# Minibinder mutants against a Phenylobacterium response regulator

The target is a response regulator from Phenylobacterium, or possibly one domain of it. The site is mainly a helical surface formed by Phe48, Leu49, Ala50, Trp52, His53, Gln55, Ala56, Glu59 and Asp60, bordered by Glu47 in a loop and Ser66 and Leu68 in a strand.

Target sequence: MLTTRLADKARPSPDTPAGAGPPTRPAEADDPHAGLEELKVMIVDDEFLAAWHLQALLEDMGVVHSELAHDGPSALATARRFQPDLVLMDMNLGAASFDGAETARRLLAERPLRLIFITAYGDPGTLDLIHTAAPDADVLIKPANPARLRDLVVGGRRH

Starting binder, 87 residues: SYLEVLRAFARVLRARGRRERIREFLSVRTPEELRAYFERLAEEVAESDDPRLRADFERMRRAMEDEGEDVMLREMQDALRRYFPGV

The predicted pose of the binder on its target:
């Protein structure tokens, strides 16, 4: 029974930006998107508009570096080039591709990264496949709630 | 086929105030407004140092002209309203 929710509050951070010019930069000091500019996110979904919508949500929260992939093989190739820190993974990647769980398993075999699965169904069979392939993955049920997605993206930076 | 145009459109809009540009596109109703929309977008593309962005813009424009601008506009707007309902 883990109800841990990352609460955003002002607290000292060891990664406090240096060079605090006093009165000429007050707006940048309050930017809630600070730090997400370095995060590299890959979105894997065979439905282009769904992937594009997620990319737009990521950009609204301050993500600058993102890439789209449309199936398992293209996700593997993109990851080698782009080296994402976070992958948003759809489970169903079309009939000609291995699914999102298998894609995640192969990605994790090549490098450490975080996964958030975005799936139409949260049935026990699907969740078992996900967690067998990626034990630490987060799961969102479609349609992705923007606030919940934000919480996962921001909170995951600690781990 | 309109999905190819949407893919090119998305690549052109990357990192250029995507939601605002989609909102403006959803407001286009006439051929004159469509021309004006793309002329403004072309100016933004021309200011970029990225040759891939210019190539993507030209591909998008050609595809839209080849497929029939009136039909493509309506189909793209319908799809965008479905996936970006808060714009």
């Amino acid at each position: 029974m883990l109800t841990t929710r990352l609460a955003d509050k002002a607290r000292p951070s060891p990664d406090t930006p240096a060079g605090a010019g006093p009165p000429t930069r007050p707006a940048e000091a309050d930017d809630p998107h600070a730090g997400l500019e370095e995060l590299k996110v890959m979105i894997v979904d065979d439905e282009f508009l769904a992937a594009w919508h997620l990319q737009a949500l990521l950009e609204d929260m301050g993500v600058v570096h993102s890439e789209l992939a449309h199936d398992g093989p293209s996700a593997l190739a993109t990851a080698r080039r782009f080296q994402p820190d976070l992958v948003l993974m759809d489970m169903n990647l079309g009939a000609a591709s291995f699914d999102g769980a298998e894609t995640a398993r192969r990605l994790l075999a090549e490098r450490p990264l975080r996964l958030i699965f975005i799936t139409a169904y949260g049935d026990p069979g699907t969740l078992d496949l996900i967690h067998t392939a990626a034990p630490d993955a987060d799961v969102l049920i479609k349609p992705a709630n923007p606030a919940r997605l934000r919480d996962l993206v921001v909170g995951g930076r600690r781990h | 086929s309109y999905l190819e145009v949407l893919r090119a459109f998305a690549r052109v809009l990357r990192a250029r105030g995507r939601r605002e540009r989609i909102r403006e596109f959803l407001s286009v109703r006439t051929p004159e407004e469509l021309r004006a929309y793309f002329e403004r977008l072309a100016e933004e593309v021309a200011e970029s140092d990225d040759p891939r962005l210019r190539a993507d813009f030209e591909r998008m424009r050609r595809a839209m002209e080849d497929e029939g601008e009136d039909v493509m506009l309506r189909e793209m707007q319908d799809a965008l309203r479905r996936y970006f309902p808060g714009v």

All structures and effects on binding here are computed, not measured. Each mutant is made from the best design so far and compared with it.

## 1. R18L + I22L + E43D

The binder bearing R18L + I22L + E43D is predicted to engage the target less tightly than the starting design. Binder loop residue Arg18 had touched target Trp52 and Ala56, hydrogen-bonded to Gln55 and formed a salt bridge with Glu59. Binder Ile22 also met Trp52, while Glu43 made no steady contact. The mutant cannot be placed reliably, but leucine's inability to make arginine's polar bonds may contribute.

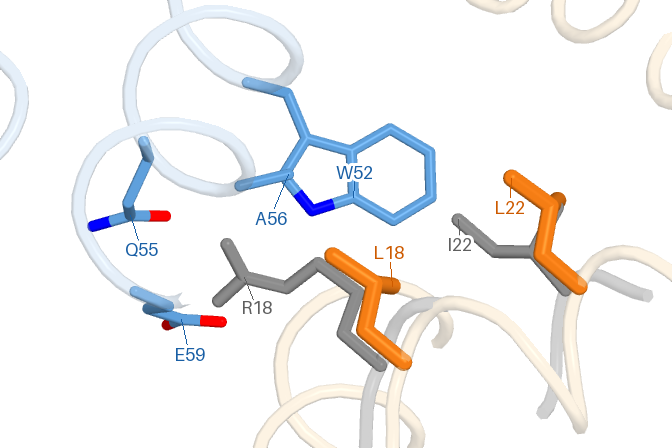
R18L and I22L near target Trp52, Gln55, Ala56 and Glu59, with old side chains gray, new ones orange and target residues blue. Here and below, any dashes link polar atoms that lie close in one sampled model; the discussion ignores those that don't recur across predictions.

## 2. R7W + F84I

With R7W + F84I, the binder is expected to grip the target worse, and its position becomes uncertain. Binder Arg7, in helix 1, had rested against target Phe48, and loop residue Phe84 against target Trp52 and His53. Tryptophan may be too bulky, or isoleucine a poor substitute for a flat ring.

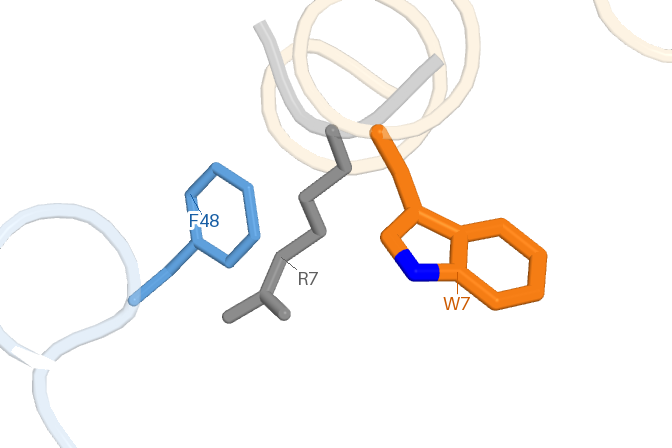
R7W beside target Phe48, with the mutant overlaid on the earlier pose.

## 3. A10V + Y83T

Following A10V + Y83T, the binder is predicted to bind less tightly. Binder Ala10 had contacted target Phe48 and Trp52. Tyr83, in binder helix 5, had covered target Leu49 and Ala50 and made a backbone hydrogen bond with His53. No dependable pose emerges; both new residues are β-branched, which may strain their helices.

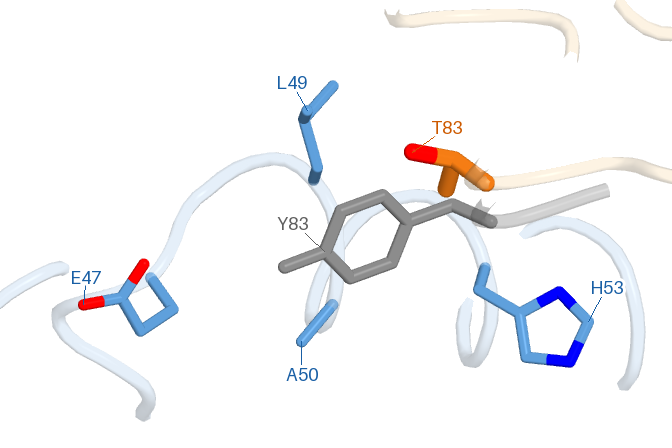
Y83T near target Glu47, Leu49, Ala50 and His53.

## 4. A10H + V28A

A10H + V28A greatly increases predicted affinity, and both mutations are carried forward. The pose shifts, and binder His10 keeps alanine's contacts with target Phe48 and Trp52 while also reaching Leu68 and hydrogen-bonding to Gln55. A polar ring seems well suited to this partly aromatic, partly polar spot. Binder loop position 28 makes no steady contact before or after, though an indirect contribution is possible.

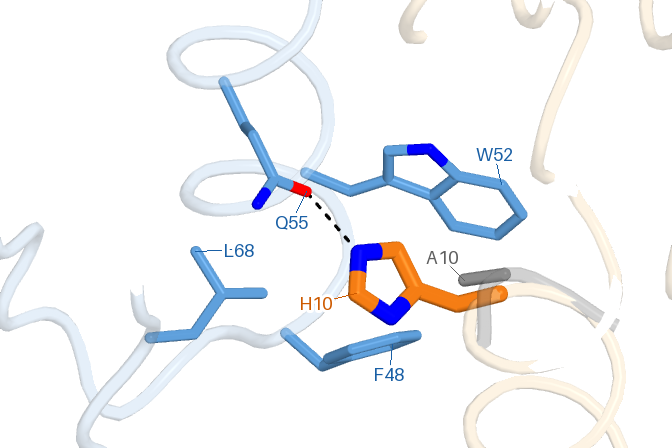
A10H among target Phe48, Trp52, Gln55 and Leu68.

## 5. R18H + R19L + F84R

The mutations are R18H + R19L + F84R, and the computed outcome is a large decline. Binder Arg18 and Arg19 had formed salt bridges with target Glu59 and Asp60, respectively, and binder Phe84 had touched target Trp52, His53 and Ala56. The mutant has no reliable placement, plausibly because it removes positive charge from the acidic patch and adds it at a largely nonpolar one.

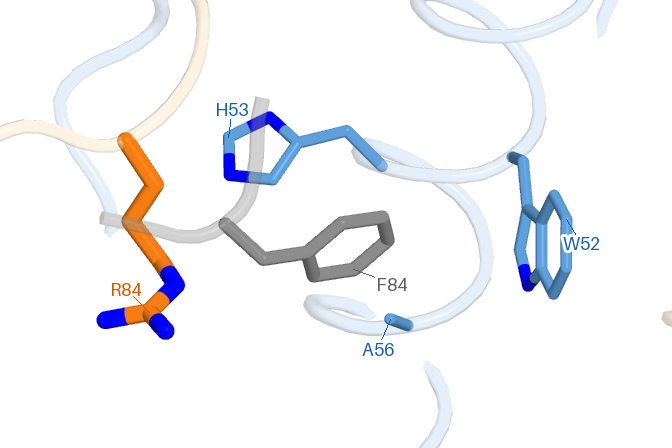
F84R near target Trp52, His53 and Ala56, overlaid on the earlier pose.

## 6. F9K + R18Y

The binder bearing F9K + R18Y is predicted to engage the target far less tightly than the best design so far. Phe9, in binder helix 1, had lain against target Trp52. Its aromatic ring is lost, along with the charge that paired binder Arg18 with target Glu59. Either loss could explain the poorly defined pose.

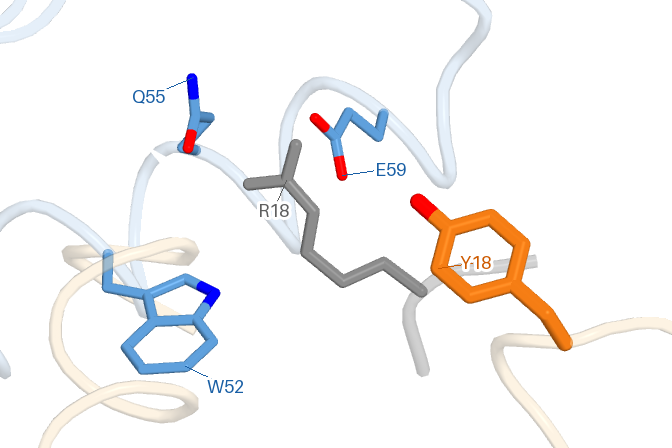
R18Y near target Trp52, Gln55 and Glu59, overlaid on the earlier pose.

## 7. L6Y + F9R

With L6Y + F9R, the modelled grip is much worse and the binder's location is unclear. Binder Leu6 had met target Phe48 and Leu49, next to Phe9's contact with target Trp52. A larger side chain and a charged one may disrupt this hydrophobic face of helix 1.

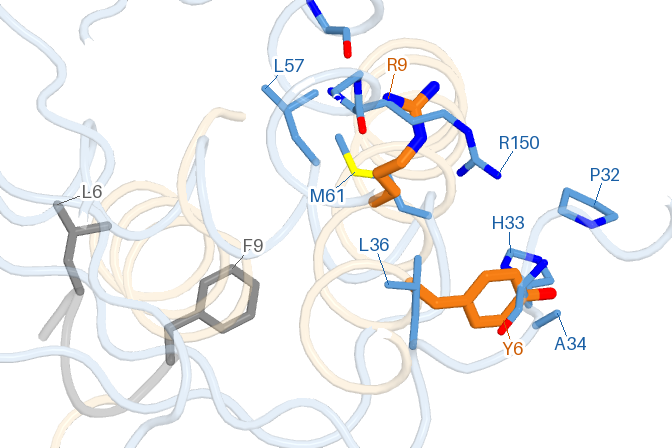
L6Y and F9R overlaid on the earlier pose, with target residues including Leu36, Leu57, Met61 and Arg150.

## 8. F9V + R18L

Following F9V + R18L, the binder is expected to bind much less tightly, again without a trustworthy pose. Valine is hydrophobic but probably covers less of target Trp52 than binder Phe9 did. Leucine cannot reproduce binder Arg18's bonds to target Gln55 and Glu59.

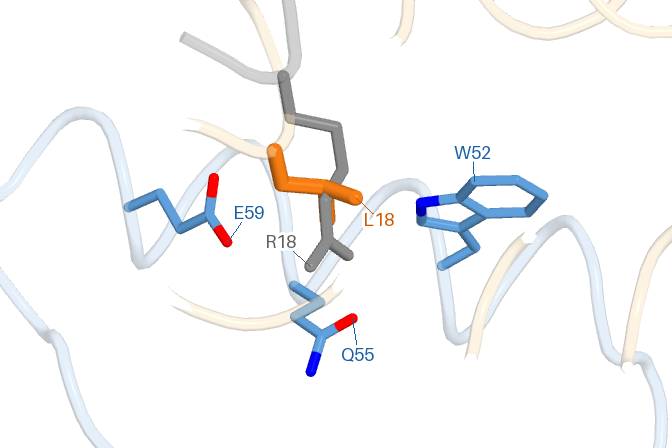
R18L near target Trp52, Gln55 and Glu59.

## 9. L3F + R18K + R19Y

L3F + R18K + R19Y decreases predicted affinity. In the shifted pose, binder Lys18 holds none of arginine's contacts, and Tyr19 trades a salt bridge with target Asp60 for contact with Ala56. Binder position 3 has no steady partner either way. Keeping a positive charge at 18 appears insufficient in this combination.

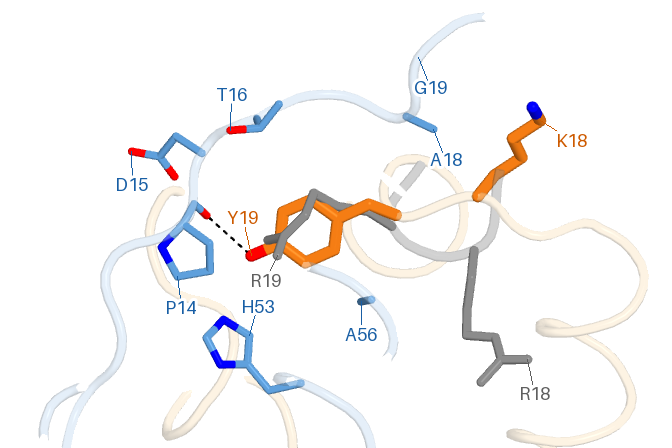
R18K and R19Y with target residues including His53 and Ala56, the old binder overlaid on the new pose.

## 10. L3Y + R18V + L80Q

The mutations are L3Y + R18V + L80Q, and predicted binding falls sharply. Binder Leu3 had no steady contact, but Leu80, in helix 5, had pressed against target Trp52. Glutamine makes that position polar, while valine lacks binder Arg18's reach and charge. With the pose uncertain, both remain possible causes.

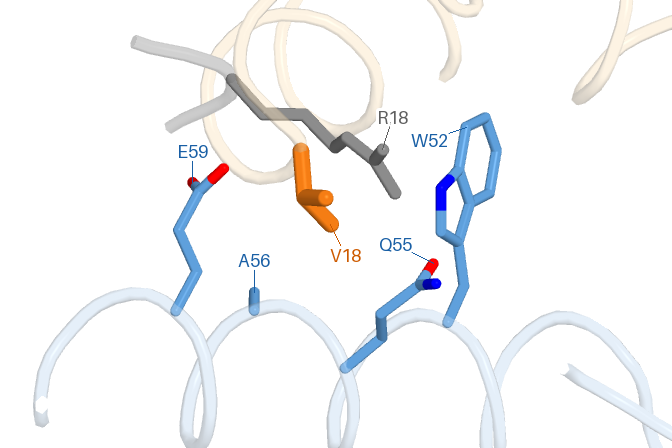
R18V near target Trp52, Gln55, Ala56 and Glu59.

## 11. R7W + H10M + Y83L

The binder bearing R7W + H10M + Y83L is predicted to engage the target far less tightly and cannot be positioned with confidence. Methionine is a poor replacement for binder His10's hydrogen bond to target Gln55. The binder also changes opposite target Phe48 and loses Tyr83's ring over Leu49 and Ala50, so extra hydrophobicity alone does not seem to help.

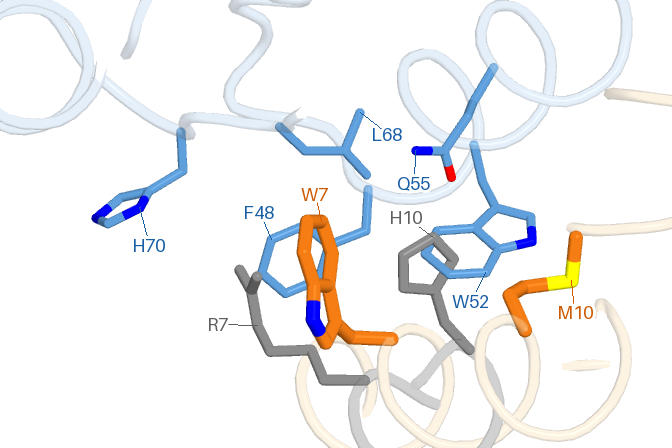
H10M and R7W near target Phe48, Trp52, Gln55, Leu68 and His70.

## 12. R18L + Y83R

With R18L + Y83R, the binder is expected to grip much worse. The pose shifts, yet binder Arg83 retains tyrosine's contacts with target Leu49, Ala50 and His53. Binder Leu18 touches target Trp52 and Ala56 and makes a backbone hydrogen bond with Glu59, but the salt bridge and the Gln55 bond are gone. Those losses, or a charge beside Leu49, may account for the drop.

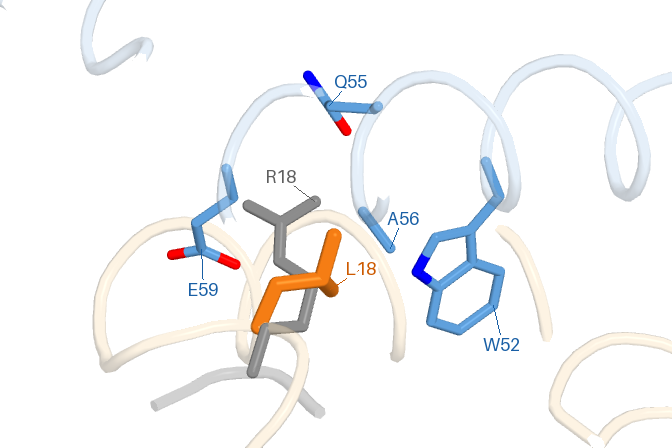
R18L beside target Trp52, Gln55, Ala56 and Glu59.

## 13. I22L + E47R

Following I22L + E47R, the binder is predicted to bind more tightly, and both mutations are kept. The pose shifts, and Leu22 in binder helix 2 only grazes target Trp52, which isoleucine had contacted more fully. Binder position 47, in helix 3, has no steady contact before or after. These contacts do not explain the gain.

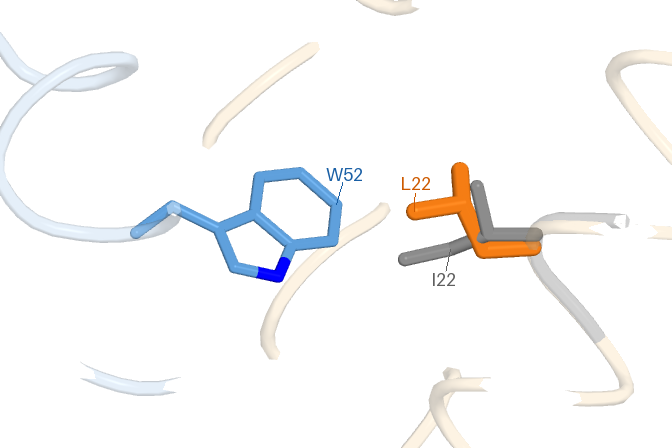
I22L beside target Trp52, with the old binder overlaid on the new pose.

## 14. R7W + H10M + A79H

R7W + H10M + A79H greatly decreases computed affinity and leaves the pose unresolved. Binder Ala79 had only brushed target Leu49. The other two mutations repeat a pair from mutant 11, suggesting that bulk beside target Phe48, loss of the hydrogen bond to Gln55, or both are costly.

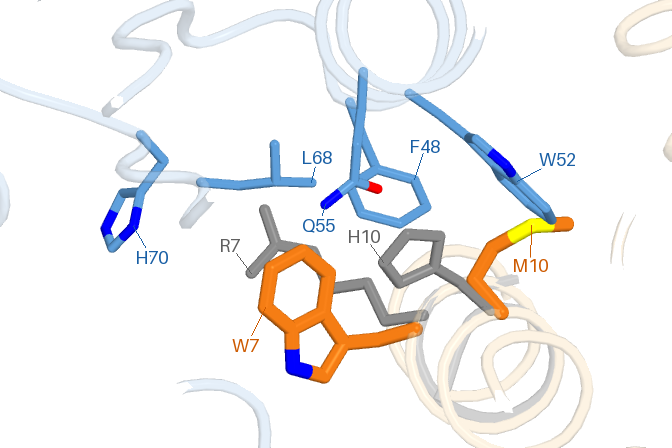
H10M and R7W near target Phe48, Trp52, Gln55, Leu68 and His70, overlaid on the earlier pose.

## 15. R14E + F84P

The mutations are R14E + F84P, and the predicted outcome is a steep decline. As the pose shifts, binder position 84 leaves target Trp52, His53 and Ala56 for Pro143, and binder Tyr83 loses target Leu49. Binder Arg14 had no steady contact at this stage, and Glu14 just skims target Gln55. Proline may dislodge the binder's aromatic pair, while glutamate may be repelled by the acidic patch.

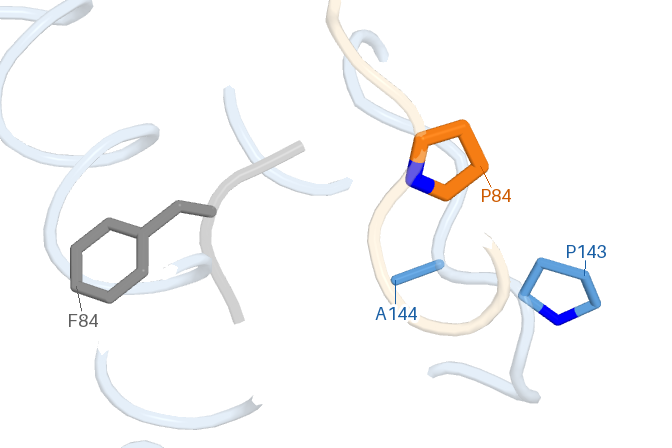
F84P near target Pro143 and Ala144, with the old binder overlaid on the new pose.

## 16. E4P + A15R + R16I

The binder bearing E4P + A15R + R16I is predicted to engage the target more tightly, and all three mutations are kept. None of these helix 1 positions contacts the target steadily before or after, but the pose shifts. Binder Arg14 now touches target Gln55, hydrogen-bonds to the Ser66 backbone and forms a salt bridge with Glu59, which binder Arg18 gives up. The benefit is probably indirect.

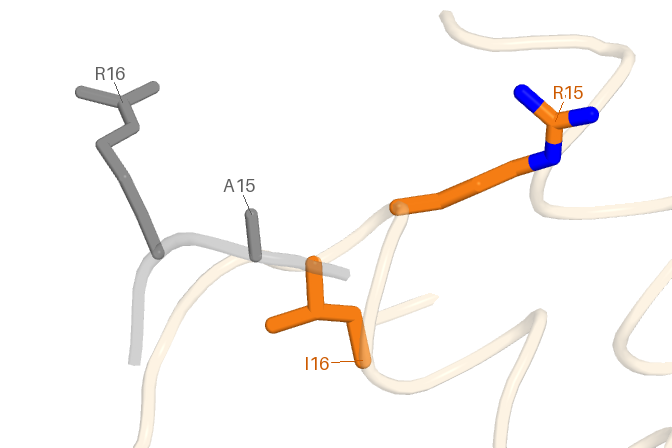
R16I and A15R, with the old binder overlaid on the new pose and no target residue close enough to draw.

## What the predictions favor

The best design overall is mutant 16, carrying E4P + A10H + A15R + R16I + I22L + V28A + E47R. Its modelled interface is confident, and its predicted binding is far stronger than the starting design's.

Final sequence: SYLPVLRAFHRVLRRIGRRERLREFLSARTPEELRAYFERLAEEVARSDDPRLRADFERMRRAMEDEGEDVMLREMQDALRRYFPGV

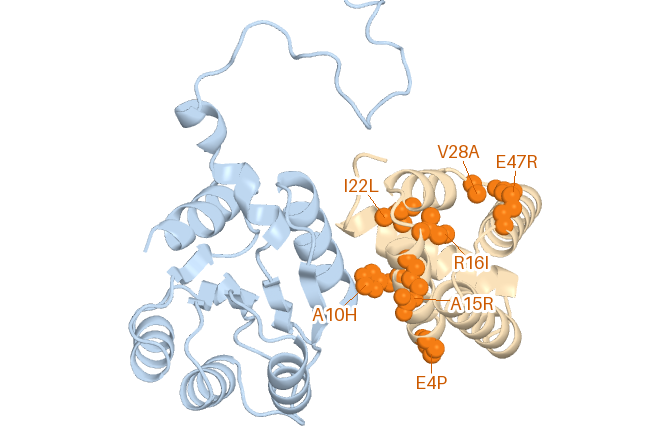
The final complex, with the target pale blue, the binder pale orange and side chains that differ from the start as orange spheres.

The predictions favor a hydrophobic enclosure around target Trp52, built from binder Leu6, Phe9, Leu13, Leu22, Leu80 and Phe84. Binder Leu3, Leu6 and Arg7 meet target Phe48, while aromatic Tyr83 covers target Leu49, Ala50 and His53. At binder position 10, they favor a ring that can also hydrogen-bond to target Gln55, as histidine does.

Target Glu59 and Asp60 call for long, positive side chains, supplied by binder Arg14 and Arg19. Binder Arg18 ends with no steady contact, although every mutant replacing it fared worse.

The predictions argue against removing those arginines, replacing the binder's aromatics at 9, 83 and 84, making position 80 polar, or enlarging positions 6 and 7. Every mutant carries several mutations, so these preferences for individual positions remain inferences.